The starting design is a 91-residue helical minibinder that lays its second and third helices across a mostly helical surface of its target, a bacterial transcriptional regulator.

Target: MTAGDLDTTTDSQATDSGATDSGATETPHHHGYISSKDAYLKRLRRIEGQARGLQRMVEEDKYCIDILTQVSAMTKALHAVSIGLLEDHIAHCVVDAAAKGGPDADEKIKEVSDAIARLLK

Starting design: SKVEELRREAERLRAEIRANPGDPNAQEKVERLHRKILKHVKELVEETRRIKASENKDEALSARIDAQLYMLYKYLLRVVAAAREAFWENQ

This is the structural model for those sequences.
């Protein structure tokens, strides 16, 4: 699941404001594949840390509004990951299917349209 | 061009959403823009198919259409992100 998903996202691996690929794209090795995956894992580990912080706040009886503020921050971080994953998927799956044409293109366009609609709900 | 028109419409809607985070019609406006963009994406896909079927296969034109497809979806996703940020700021 994780490796295949990240391989489809070699474009725009840093769509949220905080996630940047170190060294940019100057190194021409397997940079797209490896860079994208590492960037997503780093962002997800940060979100994992945010969840652990929320656990401590509840254990310490922190003020409810302060906890809700941190929940909001974590929700925004997860949504940014979702946007980046979808943007990378479009770059590799939809555009490649469009270049080939036919029923495969229609199917990929529908998949992306449905995913975008879900993000909006 | 149509892509440029859609870019301007997307940027205007994005700014409108950010200026009025409580707009109850924001989701509906984004959905309408989504449908417009999807319609043009389908037109570009058909154009690519005609180019590949022609004896005069123009690789430069095909690459430009691929770039336009990328840009249309990027414009839309920026608006979707703004709409979700506006929703969360109102929580």
């Amino acid at each position: 699941m994780t490796a295949g998903d990240l391989d489809t996202t070699t474009d725009s691996q840093a769509t949220d404001s905080g996630a940047t690929d170190s060294g940019a794209t100057e190194t021409p090795h397997h940079h797209g594949y490896i860079s994208s995956k590492d960037a997503y894992l780093k962002r997800l580990r940060r979100i994992e840390g945010q969840a652990r912080g929320l656990q401590r706040m509840v254990e310490e009886d922190k003020y409810c509004i302060d906890i809700l503020t941190q929940v909001s921050a974590m929700t925004k971080a997860l949504h940014a990951v979702s946007i980046g994953l979808l943007e990378d998927h479009i770059a590799h799956c939809v555009v490649d299917a469009a270049a080939k044409g036919g029923p495969d293109a229609d199917e990929k366009i529908k998949e992306v349209s449905d995913a975008i609609a879900r993000l909006l709900k | 061009s149509k892509v440029e028109e859609l870019r301007r419409e997307a940027e205007r809607l994005r700014a409108e959403i950010r200026a009025n985070p409580g707009d109850p019609n924001a989701q509906e406006k984004v959905e309408r823009l989504h449908r417009k963009i999807l319609k043009h994406v389908k037109e570009l896909v058909e154009e690519t198919r005609r180019i590949k079927a022609s004896e005069n296969k123009d690789e430069a034109l095909s690459a430009r259409i691929d770039a336009q497809l990328y840009m249309l979806y990027k414009y839309l996703l920026r608006v979707v992100a703004a709409a979700r940020e506006a929703f969360w700021e109102n929580q």

The binder's Y73, L76, L77 and V80 meet a nonpolar stretch that includes target L86, I90, I116 and L119, while its K74 pairs with target E87. Binder K52 and D66 lie toward one end of the interface, R84 and W88 toward the other.

All structures and effects on binding here are computed estimates, not measurements. Each mutant is made from the running best, initially the starting design, and its substitutions carry forward only where stated.

## Mutant 1

Problem: How does binding shift, if at all, with V45->W and E89->D?

Solution: Predicted binding shifts sharply downward. V45, on helix 2, rests against target A98, whereas E89, on helix 3, has no regular partner. The mutant cannot be placed reliably, plausibly because tryptophan is too bulky for the space valine fills.

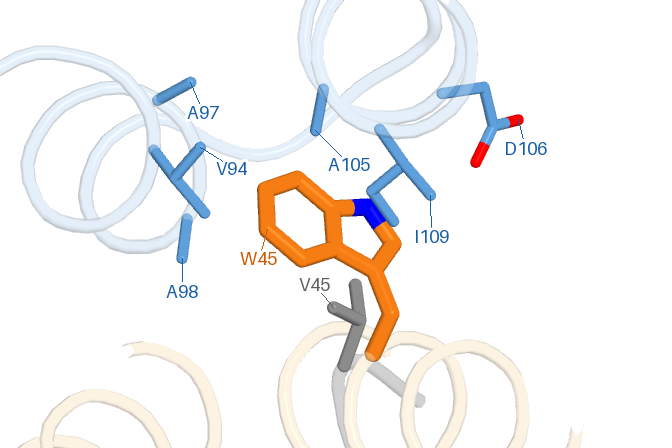
V45->W near target A98 and I109, with the old side chain gray, the new one orange and target residues blue. Dashes in these pictures mark polar contacts in a single prediction; the text goes by what most predictions agree on, which may be fewer bonds.

## Mutant 2

Problem: True or false: R49->L with V80->R changes binding very little.

Solution: False; modelled binding deteriorates greatly. R49 only grazes target G102, but V80 sits against target L119. No dependable arrangement emerges for the mutant. Putting a charge into that nonpolar contact is a likely cause, though neither substitution is tested alone.

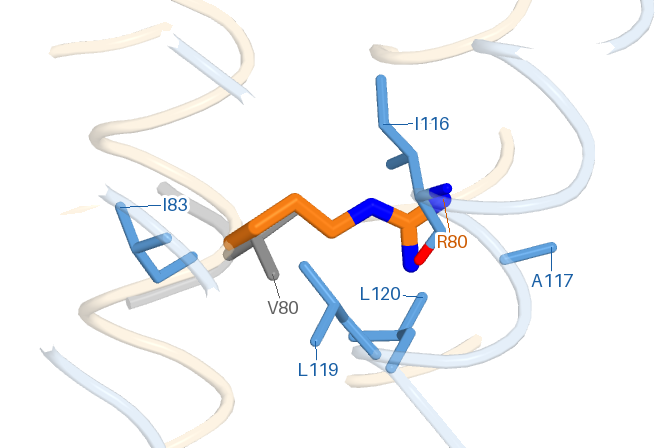
V80->R, overlaid on the earlier pose, near target I83, I116 and L119.

## Mutant 3

Problem: In which direction do L38->M and D66->I push binding?

Solution: Nowhere; the prediction stays about level. Position 38 trades target I109 for S113, and position 66 trades target V95 for A98. Each exchanges one neighbor for another, which may explain the lack of net gain.

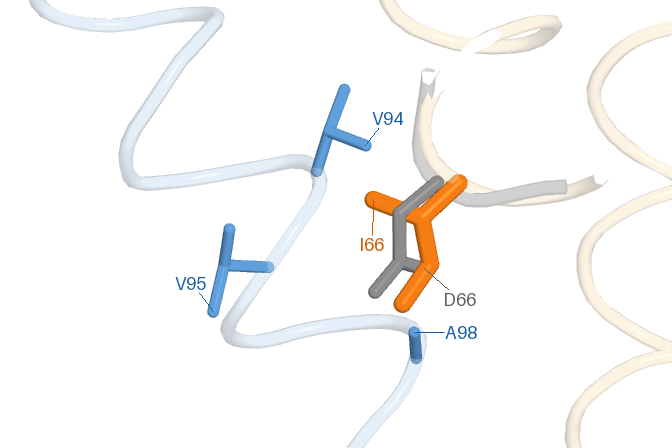
D66->I beside target V94, V95 and A98.

## Mutant 4

Problem: Is the D66->L mutant a stronger binder?

Solution: Yes, it is predicted to be far stronger, and it becomes the running best. On helix 3, aspartate touches only target V95, while leucine covers target V95, A98 and A99. Binder R49 also gains a salt bridge to target D106 and a hydrogen bond to the target's G102 backbone. This nonpolar patch probably prefers an uncharged partner, but shape seems to matter too, since isoleucine brings no gain alongside L38->M.

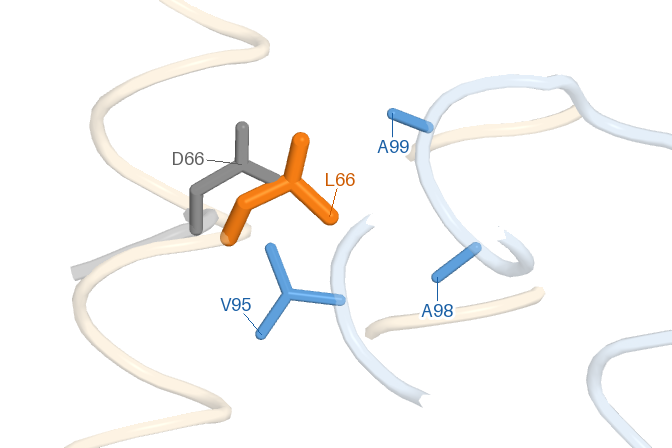
D66->L beside target V95, A98 and A99.

## Mutant 5

Problem: True or false: H34->Y with A83->S strengthens binding.

Solution: False; binding is expected to get much weaker. Tyrosine keeps histidine's contacts with target S113 and I116 and adds a hydrogen bond to the S113 backbone. Serine, like alanine, just brushes target L120. These contacts do not explain the drop.

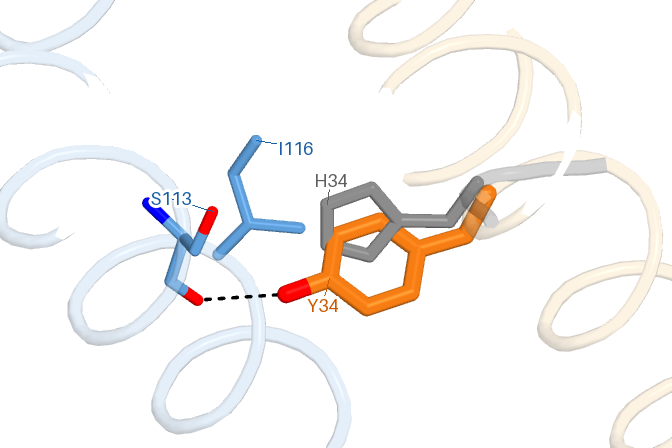
H34->Y beside target S113 and I116.

## Mutant 6

Problem: Where does the mutant with R49->K and L69->I stand relative to the running best?

Solution: Behind it in predicted binding. Lysine keeps the salt bridge to target D106 but loses the backbone hydrogen bond at target G102, in a loop. Arginine's branched tip may serve both partners better. Position 69 stays in marginal contact, though it could share the blame.

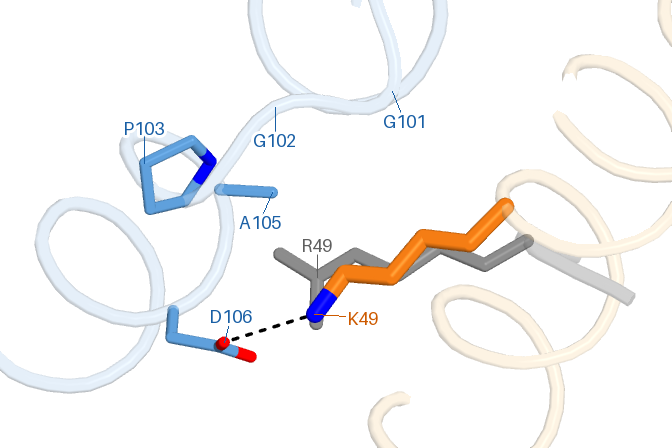
R49->K near target G101, G102 and D106.

## Mutant 7

Problem: How does binding shift, if at all, with L38->I?

Solution: Computed binding hardly shifts. Leucine, on helix 2, skims target I109 and S113, while isoleucine settles more firmly against I109. Either nonpolar shape appears adequate here.

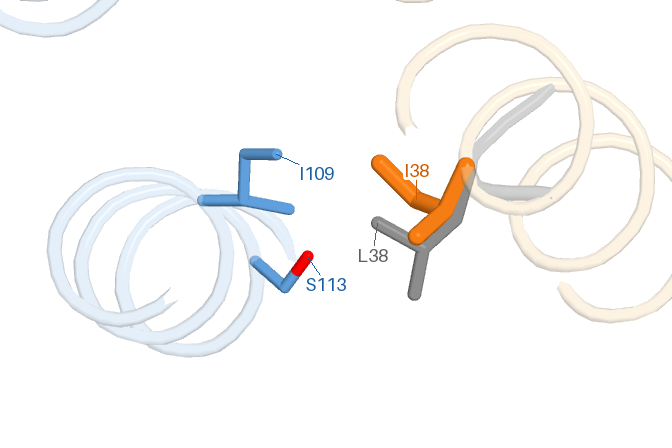
L38->I near target I109 and S113, with the old binder overlaid on the new pose.

## Mutant 8

Problem: True or false: V30->I with V41->A changes binding very little.

Solution: False; predicted binding deteriorates badly. Position 30 keeps its contact with target L120, but alanine at 41 scarcely reaches target I109, which valine leans on. Lost nonpolar packing is the likelier cause, although the larger residue at 30 may contribute.

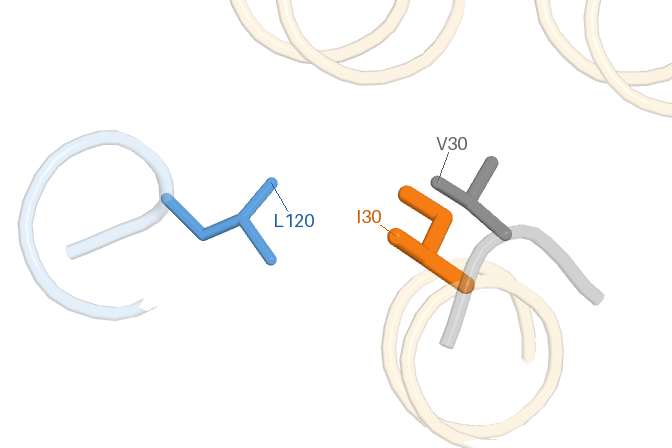
V30->I beside target L120.

## Mutant 9

Problem: In which direction does L77->S push binding?

Solution: Steeply downward, by prediction. L77, on helix 3, nestles among target I83, E87 and I116. With small, polar serine there, the binder finds no reliable placement, suggesting that this leucine is a central hydrophobic anchor.

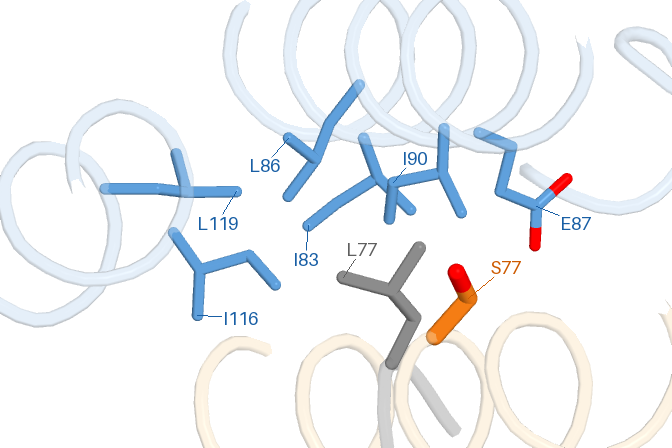
L77->S among target I83, L86, E87 and I116.

## Mutant 10

Problem: Is the mutant with K74->H and L76->Y a stronger binder?

Solution: No, it is modelled as far weaker. K74 forms a salt bridge with target E87, and L76 touches target I116. The mutant's placement is uncertain. Histidine, shorter and mostly neutral, probably cannot replace the charge pair, and tyrosine may crowd the interface.

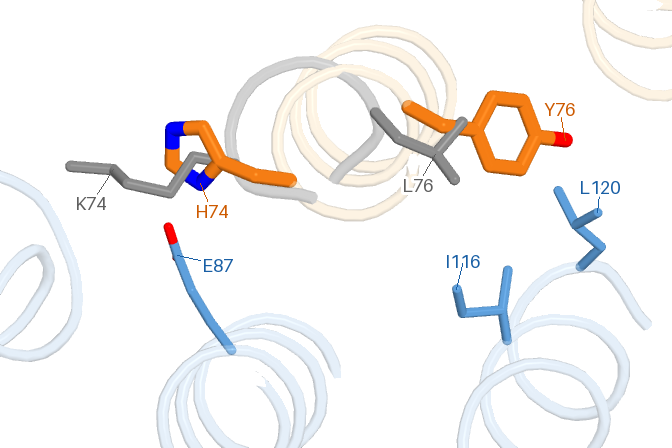
L76->Y and K74->H near target E87, I116 and L120.

## Mutant 11

Problem: True or false: Y73->I with L77->W strengthens binding.

Solution: False; computed binding gets much weaker. Position 73 gives up target V112 and I116 for A91 and V94. Tryptophan keeps leucine's neighbors and adds target L86, I90 and L119, but binder Y70 loses its hold on target E87. Despite its wider reach, the large ring may disturb the fit, or the tyrosine at 73 may be missed.

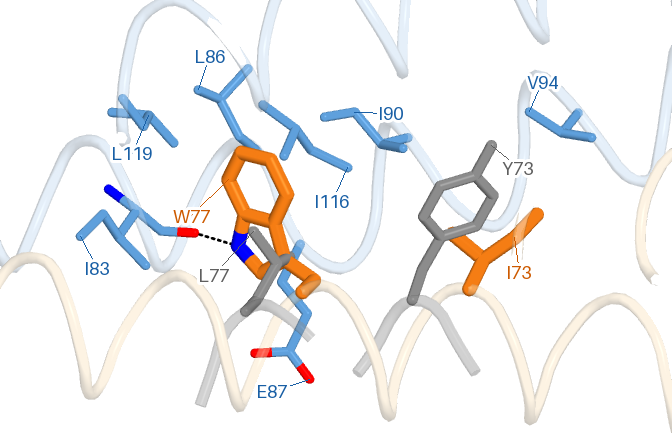
L77->W and Y73->I among target I83, E87, I90, V94 and I116.

## Mutant 12

Problem: Where does the mutant with K52->Q and K74->Y stand against the running best?

Solution: Far behind in expected binding. Position 52 loses contact with target K100. Tyrosine at 74 forfeits the salt bridge to target E87, merely grazing it and target I90. The binder also shifts, and its R49 lets go of the target loop.

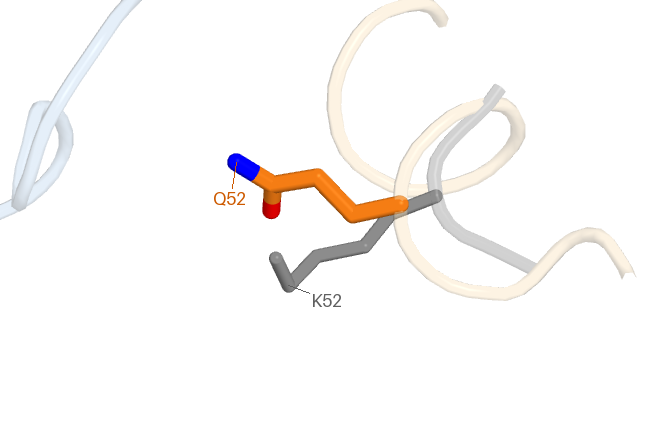
K52->Q, with the old binder overlaid on the new pose and no target residue near enough to draw.

## Mutant 13

Problem: How does binding shift, if at all, with K52->Q alone?

Solution: It shows no real shift in the prediction. Glutamine exchanges contact with target K100 for a hydrogen bond to the target's A99 backbone. This points to K74->Y, and probably the lost salt bridge, as the trouble in the previous mutant.

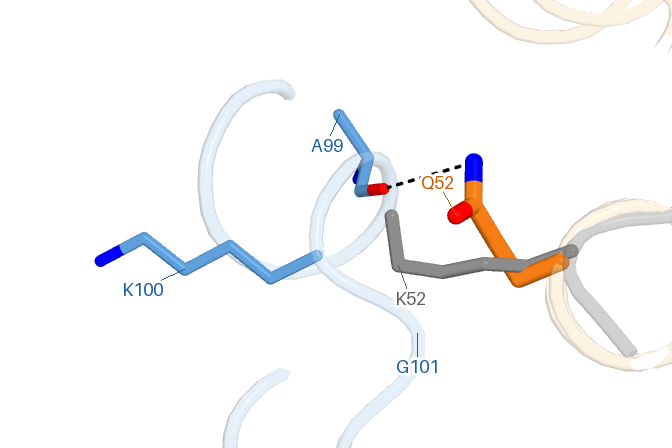
K52->Q near target A99, K100 and G101.

## Mutant 14

Problem: True or false: K52->Y with Y70->K changes binding very little.

Solution: True, as modelled. Tyrosine at 52 keeps target K100 and adds G101. Lysine at 70 loses the hydrogen bond to target E87 but lies along target A91 and V95. That bond seems dispensable, unless the new contacts compensate for it.

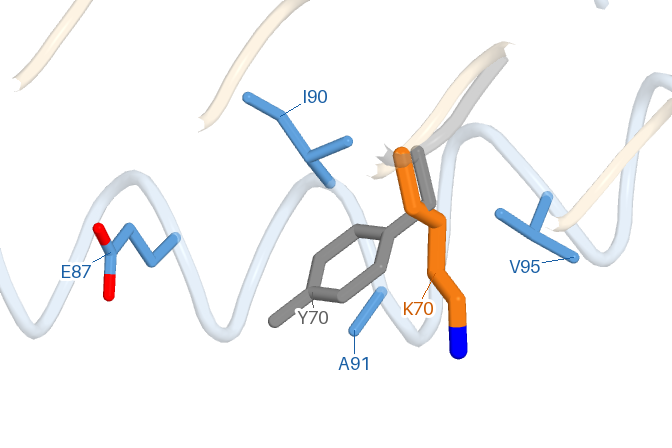
Y70->K near target E87, A91 and V95.

## Mutant 15

Problem: In which direction do F87->R and W88->V push binding?

Solution: Upward in the prediction, and both join the running best. Near the end of helix 3, F87 has no lasting partner, whereas arginine donates hydrogen bonds to the backbone of target L120 and K121. Valine keeps tryptophan's contacts with target T75 and K76 and adds S72. Securing the target's chain end may help, but the two effects are not separated.

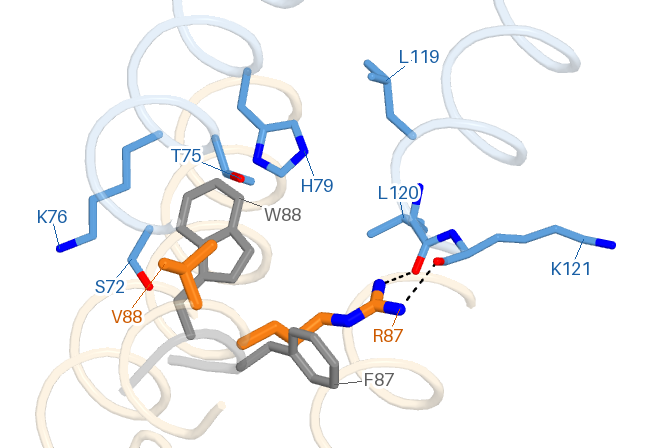
W88->V and F87->R near target S72, T75, K76, L120 and K121.

## Mutant 16

Problem: Is the mutant with R87->K and E89->A a stronger binder?

Solution: No, it is expected to bind about as well. Lysine keeps the backbone hydrogen bond to target L120 but not K121. Alanine removes a salt bridge that E89 now makes with target K76. Neither lost interaction looks essential.

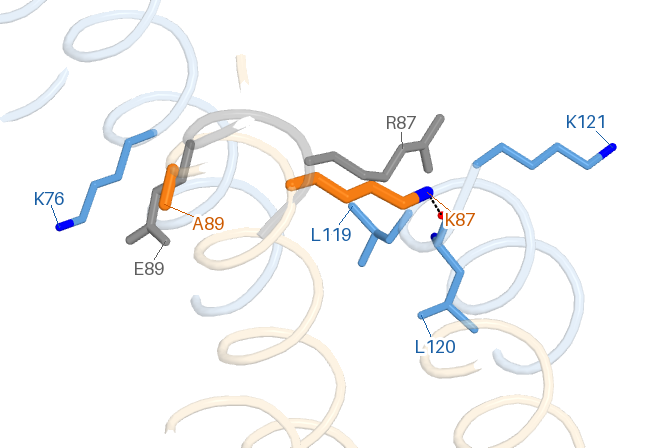
R87->K and E89->A near target K76, L120 and K121.

## Mutant 17

Problem: True or false: K52->T with L76->T strengthens binding.

Solution: False; predicted binding gets weaker. Position 52 moves from target K100 to G101, and position 76 still touches target I116. Since 52 accepts other replacements, the smaller, more polar side chain at 76 is the likelier liability.

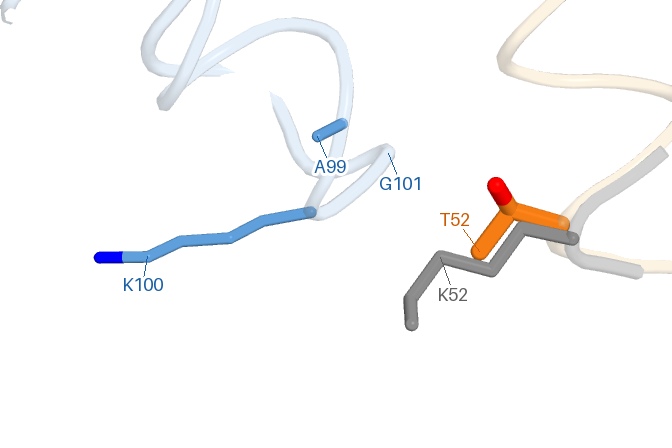
K52->T near target A99, K100 and G101.

## Mutant 18

Problem: Where does the mutant with A83->F and R84->L stand relative to the running best?

Solution: Ahead in computed binding, so both substitutions are kept. Phenylalanine presses against target L120, which alanine hardly reaches. Leucine gives up arginine's hydrogen bonds but lies against target H79 and L119, while binder R87 picks up the bond to the target's L119 backbone. Together they plausibly cover these nonpolar side chains better.

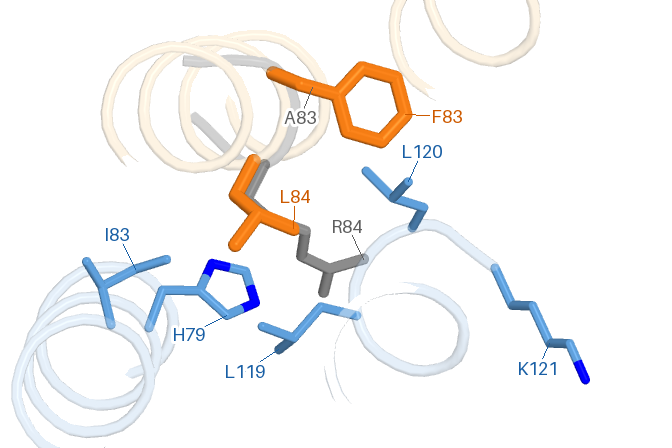
R84->L and A83->F near target H79, L119 and L120.

## The overall best

Mutant 18 is the overall best. It carries D66->L, A83->F, R84->L, F87->R and W88->V, all on helix 3, and is predicted to bind far better than the start.

Final design: SKVEELRREAERLRAEIRANPGDPNAQEKVERLHRKILKHVKELVEETRRIKASENKDEALSARILAQLYMLYKYLLRVVAAFLEARVENQ

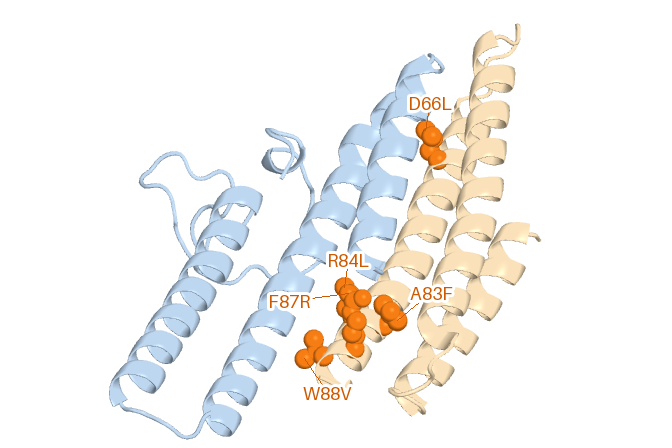
The final complex, with the target pale blue, the binder pale orange and side chains that differ from the start as orange spheres.

## What this target wants

The predictions favor a closely fitted nonpolar core. Binder L77 and V80 face target I83, I116 and L119, with Y73 and L76 alongside, and binder V41 meets target I109. The clearest single gain comes from leucine at 66, against target V95, A98 and A99.

Around that core, they favor positive partners for two target acids: binder K74 for target E87, and binder R49 for target D106 and the nearby loop. Near the target's chain end, they favor nonpolar F83, L84 and V88 on the binder, with arginine or lysine at 87 bonding to the target backbone, though this evidence comes from paired substitutions. Binder positions 38, 52 and 70 appear more forgiving.

The predictions argue against serine at 77. Less directly, they discourage a charge at 80, large rings at 45, 76 or 77, smaller side chains at 41 or 76, losing the lysine at 74, and combining H34->Y with A83->S. Added contacts alone do not assure better predicted binding; the side chain's size and chemistry must suit its place.